The starting design is a 72-residue minibinder that lays its first and third helices against a mostly helical patch of a glycosyltransferase 2-like domain-containing protein from Acinetobacter baumannii. The structures and binding effects described here, however plausible, are computed and not measured.

Target sequence: MFSVLSSIYHKEQPEHFNTCMESIWDNQTLKPTEIVLIEDGPLTPELDQVIAQWQKKLGNVLRVTKLEKNVGTGKAKNIGLQECNYDIVSIVDTDDIYVPERFENRLNFYNKILKFLLLEDKFLNLLRILEIR

Starting binder: NLSPEQRRKKQAIQREMIQEMKEMVKKNGLKEERLEELEAIKKEVDEGGDLMEIFLKIIELFHVVQEEIDSQ

Folding the sequences together gives this model.
Amino acid sequence: MFSVLSSIYHKEQPEHFNTCMESIWDNQTLKPTEIVLIEDGPLTPELDQVIAQWQKKLGNVLRVTKLEKNVGTGKAKNIGLQECNYDIVSIVDTDDIYVPERFENRLNFYNKILKFLLLEDKFLNLLRILEIR
Amino acid sequence: NLSPEQRRKKQAIQREMIQEMKEMVKKNGLKEERLEELEAIKKEVDEGGDLMEIFLKIIELFHVVQEEIDSQ
């Protein structure tokens, strides 16, 4: 189970956003459990319309948070990280197109990295240190 | 200081990671050089090479393979 996180602001092209959403949902061999989208300030009516269409299609999977003003992609994504329900988060940009196996390949590989590291006592001690911080 | 059982389990994970990357390389038509690199790493695993050194090679190669797929 994992979250996808992205932010969007008023200069994004509606067609680019639509194509990105198709690439991270419809075309994926492994679909995200949730998609958290931060509206980084007010958007254009065209973007509002496309987002509303995706909310209708995806239901509770697509979770949208609207910021009152543009704060920049870094700060917007930091806010969005706090709203993700899962520990594994894939950050995507709305102007990119993602290959169909992206989430499946990365998640499978990440889970094997974790499994490998957890079999070693030194890594378990390092994990506890990181949790304290 | 790994037990023999822990070492065998880590080696099995490394073989699985290598095999999955071979499938990714073949499916996406990447360079045959990538398959040669993966087979060389598998040989290091089979010969009992250093677990952490091999692990880092696998991670580095995954990033290379994934970047090549993403750039298609």

The patch has a hydrophobic middle (F109, I113, F116) flanked by charges. Binder helix 1 meets target E101, K112 and E120, while helix 3 reaches R102 and R106. Below, residues numbered up to 72 are the binder's, and higher numbers are the target's. Each step mutates the parent sequence, the best design so far.

## Step 1: K10→R + E16→K

K10 hydrogen-bonds to the target's F116 backbone, rests against F116 and L119, and forms a salt bridge with E120. E16 touches K112. Bearing these substitutions, the binder is predicted to bind far less strongly, and they are dropped. No reliable pose emerges to explain why, though a lysine beside K112 could be repelled.

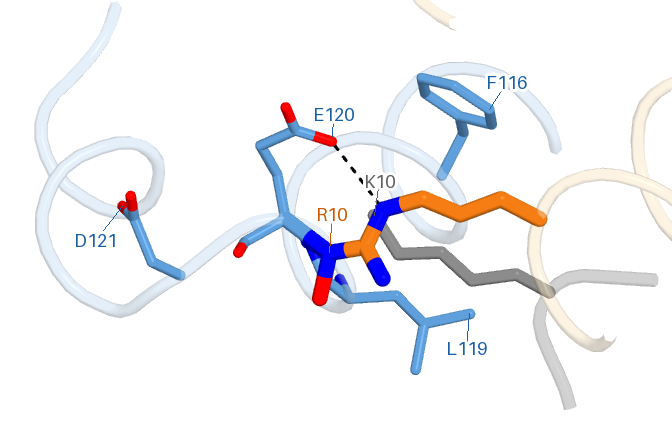
K10→R near target F116, L119 and E120, with the old side chain gray, the new one orange and target residues blue. In every panel, a dashed line is a polar contact in that particular model; some don't hold up in repeat predictions, and the text doesn't count them.

## Step 2: K10→W + Q14→V + M17→Y

Along helix 1, K10 and Q14 touch target F116, and M17 lies against F109 and K112. Predicted engagement of the target falls sharply, so the parent sequence stays. The variant cannot be placed with confidence; two bulky rings may crowd this face, but that is conjecture.

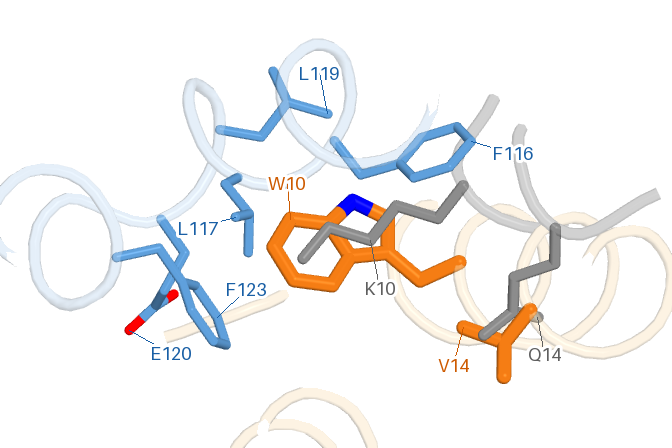
K10→W + Q14→V beside target F116, L119 and E120.

## Step 3: Q6→T + Q66→E

Q6, on helix 1, hydrogen-bonds to the target's L119 backbone, while Q66, on helix 3, leans on R106. With these mutations, the modelled complex seems more tightly bound, and both carry forward. T6 now rests against L119, and E66 forms salt bridges with R102 and R106. An acid between two arginines is the likelier source of the gain, although the mutations are not tested separately.

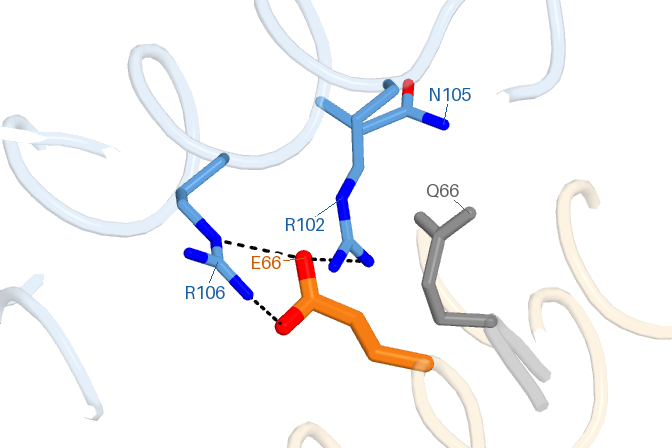
Q66→E with target R102, N105 and R106.

## Step 4: L2→R + L51→I + E66→W

Loop residue L2 has no lasting contact, L51 on helix 3 grazes target F116, and E66 pairs with both arginines. The binder bearing these changes is expected to bind less strongly and is set aside. R2 stays free, I51 meets F116, and W66 spreads over V99, R102 and N105. The added packing apparently cannot replace the salt bridges and K10's backbone hydrogen bond, which also disappears.

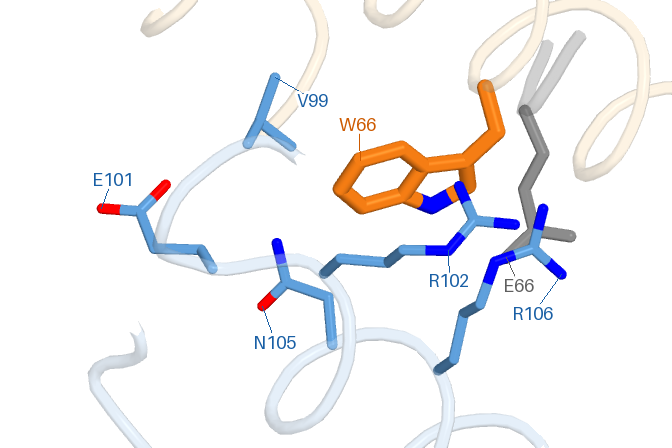
E66→W among target V99, R102, N105 and R106.

## Step 5: K10→L + M24→L + D70→E

K10 bonds to the target's F116 backbone, M24 touches N105, and D70, late in helix 3, pairs with R102. Computed engagement wanes greatly, and nothing is kept. L10 still contacts F116 and L119, but its side chain cannot donate a hydrogen bond, a plausible cost. L24 hardly reaches N105. E70 retains R102 and gains a bond to the V99 backbone, while E66 loses its own bridge to R102.

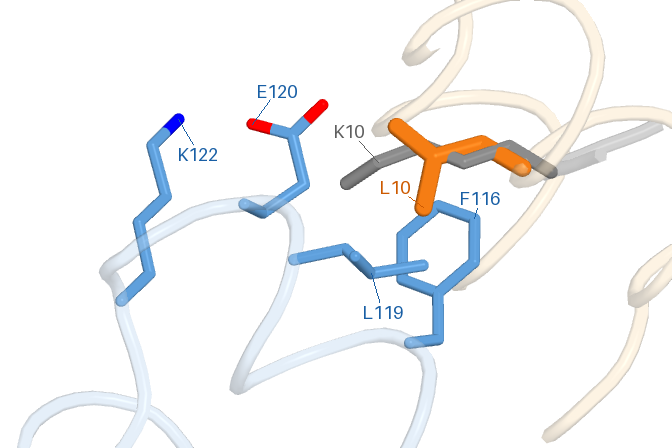
K10→L near target F116, L119 and E120.

## Step 6: E36→D + F55→L + F62→Y

E36, on helix 2, makes no steady contact. On helix 3, F55 covers target I113, F116 and L117, and F62 lies against R106 and F109. With this trio, the predicted complex seems tighter, giving a new parent sequence. D36 remains unengaged and L55 keeps only F116. Y62 holds on to F109 and hydrogen-bonds to the backbone of N105 and R106, so its hydroxyl may help by adding polar contacts without sacrificing the ring.

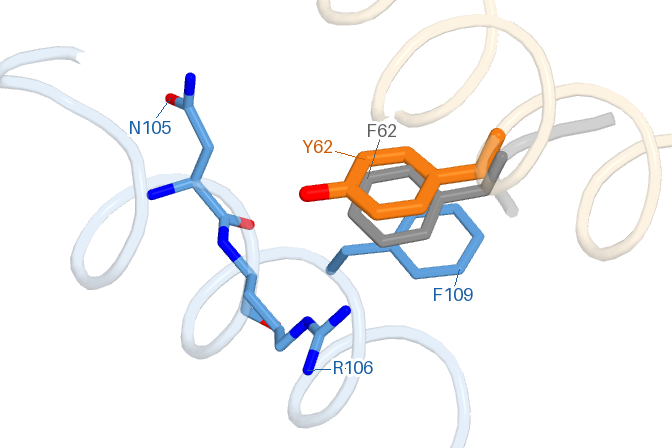
F62→Y with target N105, R106 and F109.

## Step 7: L2→Q + E66→L

L2 brushes target D121, and E66 bridges R102 and R106. Bearing this pair, the binder is predicted to bind less strongly, so neither is retained. Q2 bonds to the L119 backbone, while L66 merely rests on R106. Losing the acid probably matters, though K10 also trades its backbone bond for a bridge to E120.

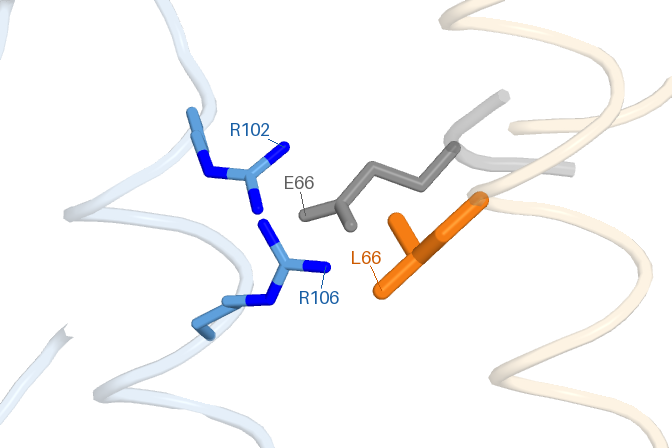
E66→L beside target R102 and R106.

## Step 8: E20→D + K27→H + L51→P

On helix 1, E20 pairs with target K112 and K27 with E101; L51 only skims F116. Modelled engagement intensifies, and all three mutations join the parent sequence. D20 keeps its bridge, H27 nearly lets go of E101, and P51 settles against F116. Bridges also form from K10 to E120 and from E16 to K112. Proline is often tolerated near the start of a helix, and the binder may now seat better, but no single mutation can claim the credit.

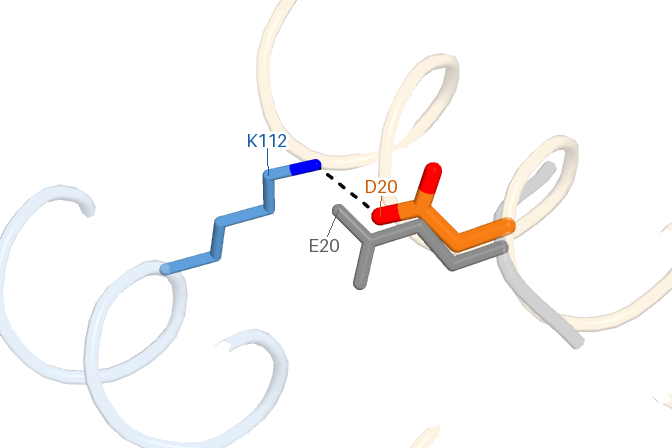
E20→D next to target K112.

## Step 9: K10→M + H27→F + E66→L

K10 holds the target's F116 backbone and E120, H27 grazes E101, and E66 engages the arginines. With these changes, the computed complex seems far more loosely bound, and they are discarded. M10 and L66 offer only packing, F27 has no stable partner, and Y62 loses its bond to R106. Removing charge pairs at both ends of the interface is the likely problem.

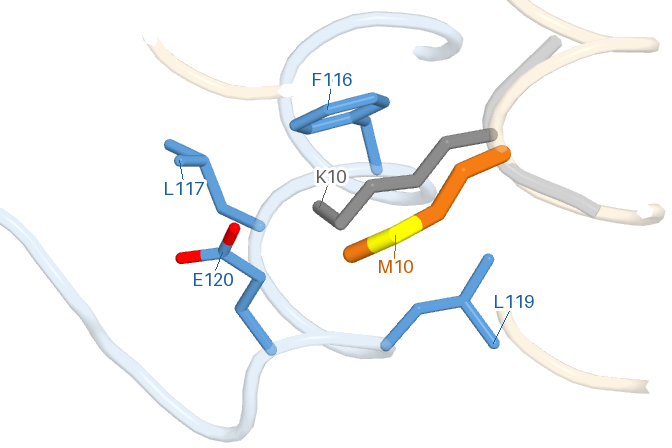
K10→M near target F116, L119 and E120.

## Step 10: M17→L + D20→S + L55→I

M17 contacts target F109 and K112, D20 pairs with K112, and L55 touches F116. The binder bearing these mutations is expected to bind less strongly, leaving the parent sequence in place. L17 and I55 both add contact with I113, but S20 scarcely reaches K112. E16's bridge and K10's backbone bond vanish too, suggesting that the polar losses outweigh the extra packing.

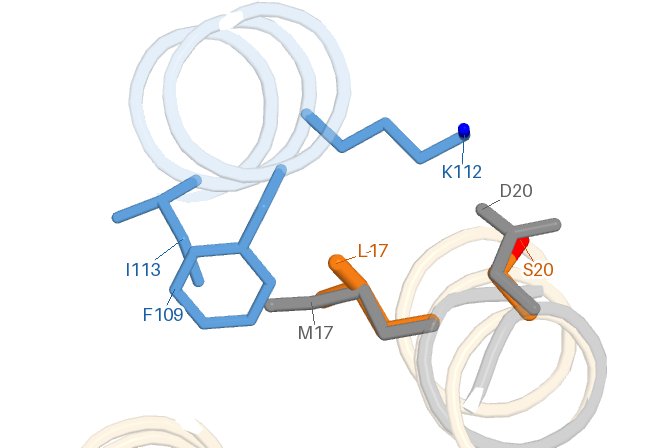
M17→L + D20→S with target F109, K112 and I113.

## Step 11: K9→G + M17→I + M52→G

K9 rests on target L119, M17 on F109 and K112, and M52 on L117. Predicted engagement persists about unchanged, and the parent sequence is retained. I17 preserves methionine's contacts, while the glycines make only glancing ones. The side chains at 9 and 52 therefore appear to contribute little, unless opposing effects cancel.

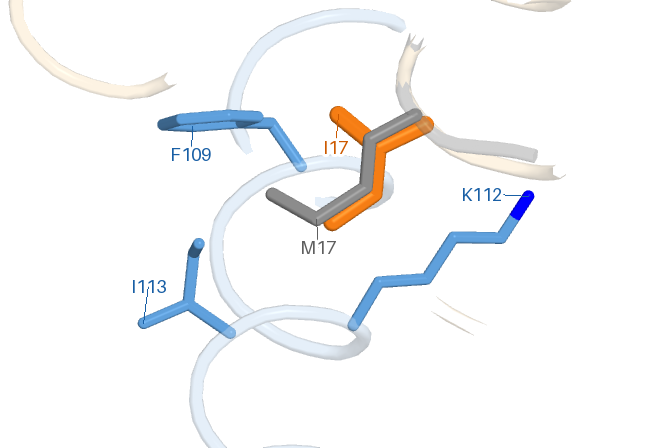
M17→I beside target F109, K112 and I113.

## Step 12: T6→S + Q14→F + E66→D

T6 touches target L119, Q14 touches F116, and E66 lies along R102 while bridging both arginines. With these substitutions, the modelled complex seems looser, so none is adopted. S6 hardly meets L119, and F14 stays on F116. The shorter D66 keeps both bridges but loses the packing on R102. Backbone bonds from K10 to F116 and Y62 to N105 also go, as does E16's bridge, so conserving charge at 66 seems insufficient in this combination.

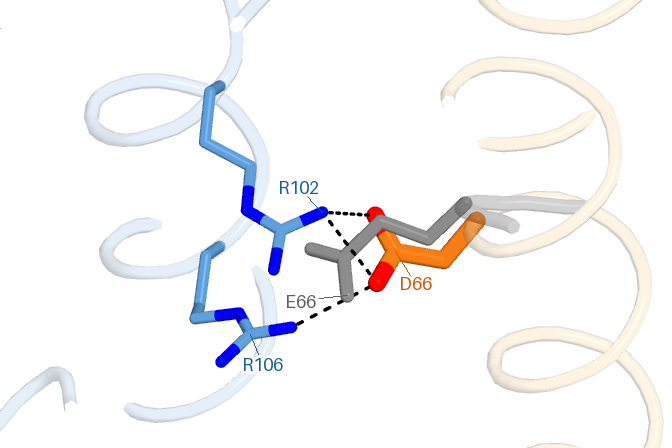
E66→D with target R102 and R106.

## Step 13: M52→F + L55→Y + Y62→W

On helix 3, M52 meets target L117, L55 meets F116, and Y62 bonds to the N105 and R106 backbone. Bearing these larger side chains, the binder is predicted to bind much less strongly and is not kept. F52 loses steady contact, Y55 touches I113 and F116, and P51 leaves F116. W62 lies against N105, R106 and F109 without tyrosine's hydrogen bonds. Their loss and the added bulk may both contribute.

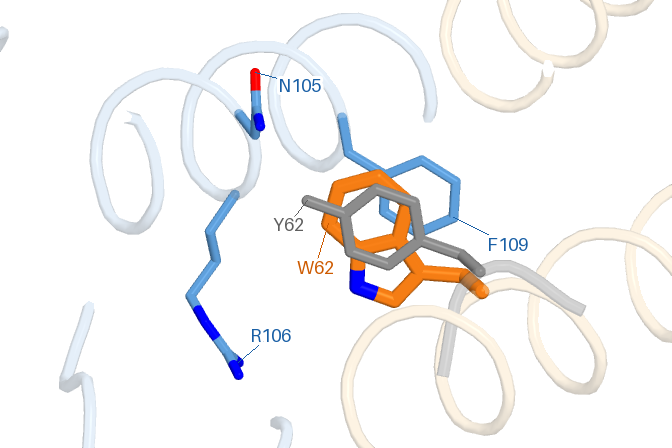
Y62→W near target N105, R106 and F109.

## Step 14: M17→G + L55→V + E66→H

M17 and L55 contact the target's hydrophobic middle, and E66 its arginines. Computed engagement drops steeply, so the parent sequence stands. There is no dependable pose to inspect. In general, though, glycine destabilizes helices, smaller side chains bury less surface, and histidine lacks the acid's negative charge.

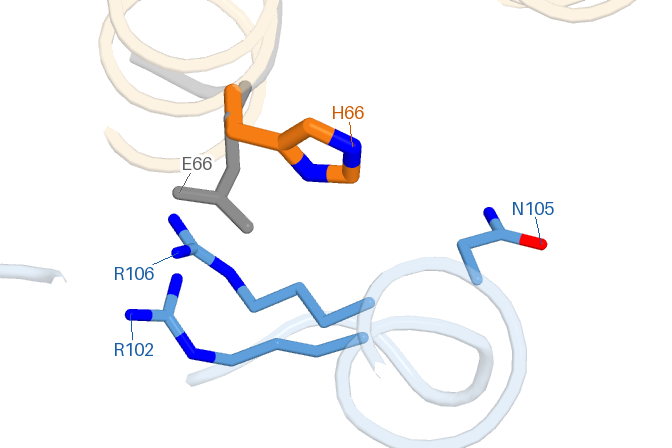
E66→H beside target R102, N105 and R106.

## Step 15: I13→Y + M52→W + I59→Y

I13 sits among target K112, K115 and F116, M52 touches L117, and I59 contacts F109 and I113. With these aromatics, the predicted complex seems more loosely bound, and they are dropped. Y13 exchanges K112 for L119, W52 only brushes the target, and Y59 turns to Y110, L130 and R133. Binder H63 gains a hydrogen bond to Y110, but K10 loses its own to F116. The new contacts may be a poor trade for central ones.

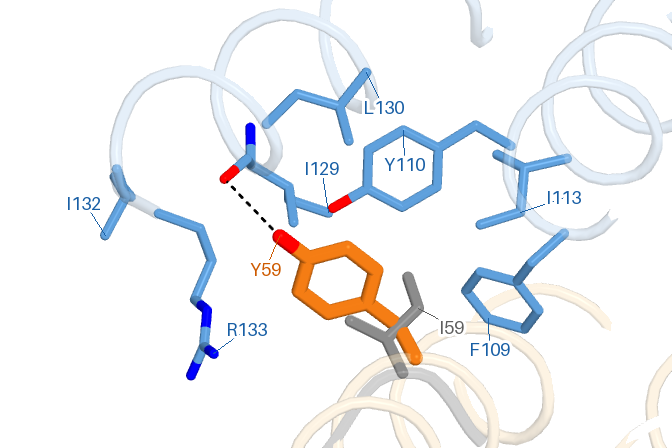
I59→Y among target F109, Y110, I113, L130 and R133.

## Step 16: N1→H + K22→M

Neither N1, in the opening loop, nor K22, on helix 1, has a lasting target contact. Bearing these mutations, the binder is expected to bind with roughly unchanged strength, and the parent sequence stays. H1 and M22 are equally unengaged, which probably explains the result.

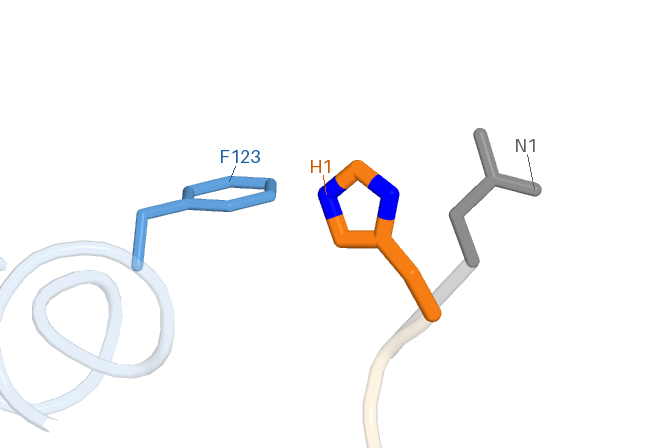
N1→H with target F123.

## What the target wants

The best design combines Q6→T + E20→D + K27→H + E36→D + L51→P + F55→L + F62→Y + Q66→E. Its interface is confidently modelled, and it is predicted to bind far better than the starting design.

Final binder: NLSPETRRKKQAIQREMIQDMKEMVKHNGLKEERLDELEAIKKEVDEGGDPMEILLKIIELYHVVEEEIDSQ

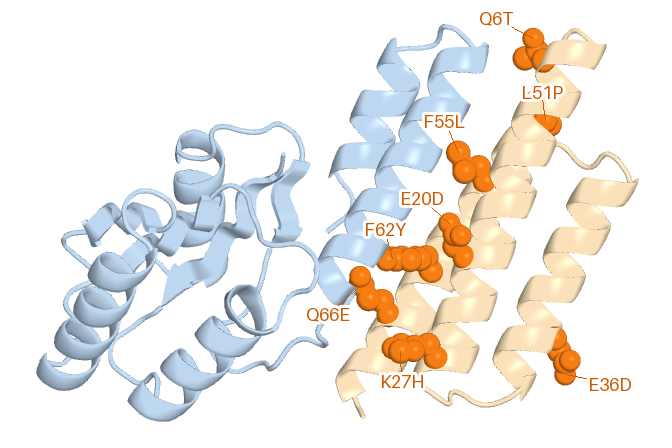
The whole final complex, with the target pale blue, the binder pale orange and side chains that differ from the start as orange spheres.

The predictions favor a hydrophobic center with matched polar groups around it, although every step changes several residues, so individual roles remain inferences. In the center, they favor moderately sized nonpolar side chains at binder positions 13, 17, 51, 55, 58 and 59, covering target F109, I113 and F116. Around it, they favor lysine at 10 for the F116 backbone and E120, acids at 16 and 20 for K112, tyrosine at 62 for F109 and the N105 and R106 backbone, and glutamate at 66 for R102 and R106, supported by D70.

Positions 1, 9, 22 and 52 look more forgiving. The changes to avoid are replacing K10 or E66, removing the acids facing K112, and loading the interface with bulkier aromatics at 17, 55 or 59: every variant that does so is predicted to bind less well than its parent.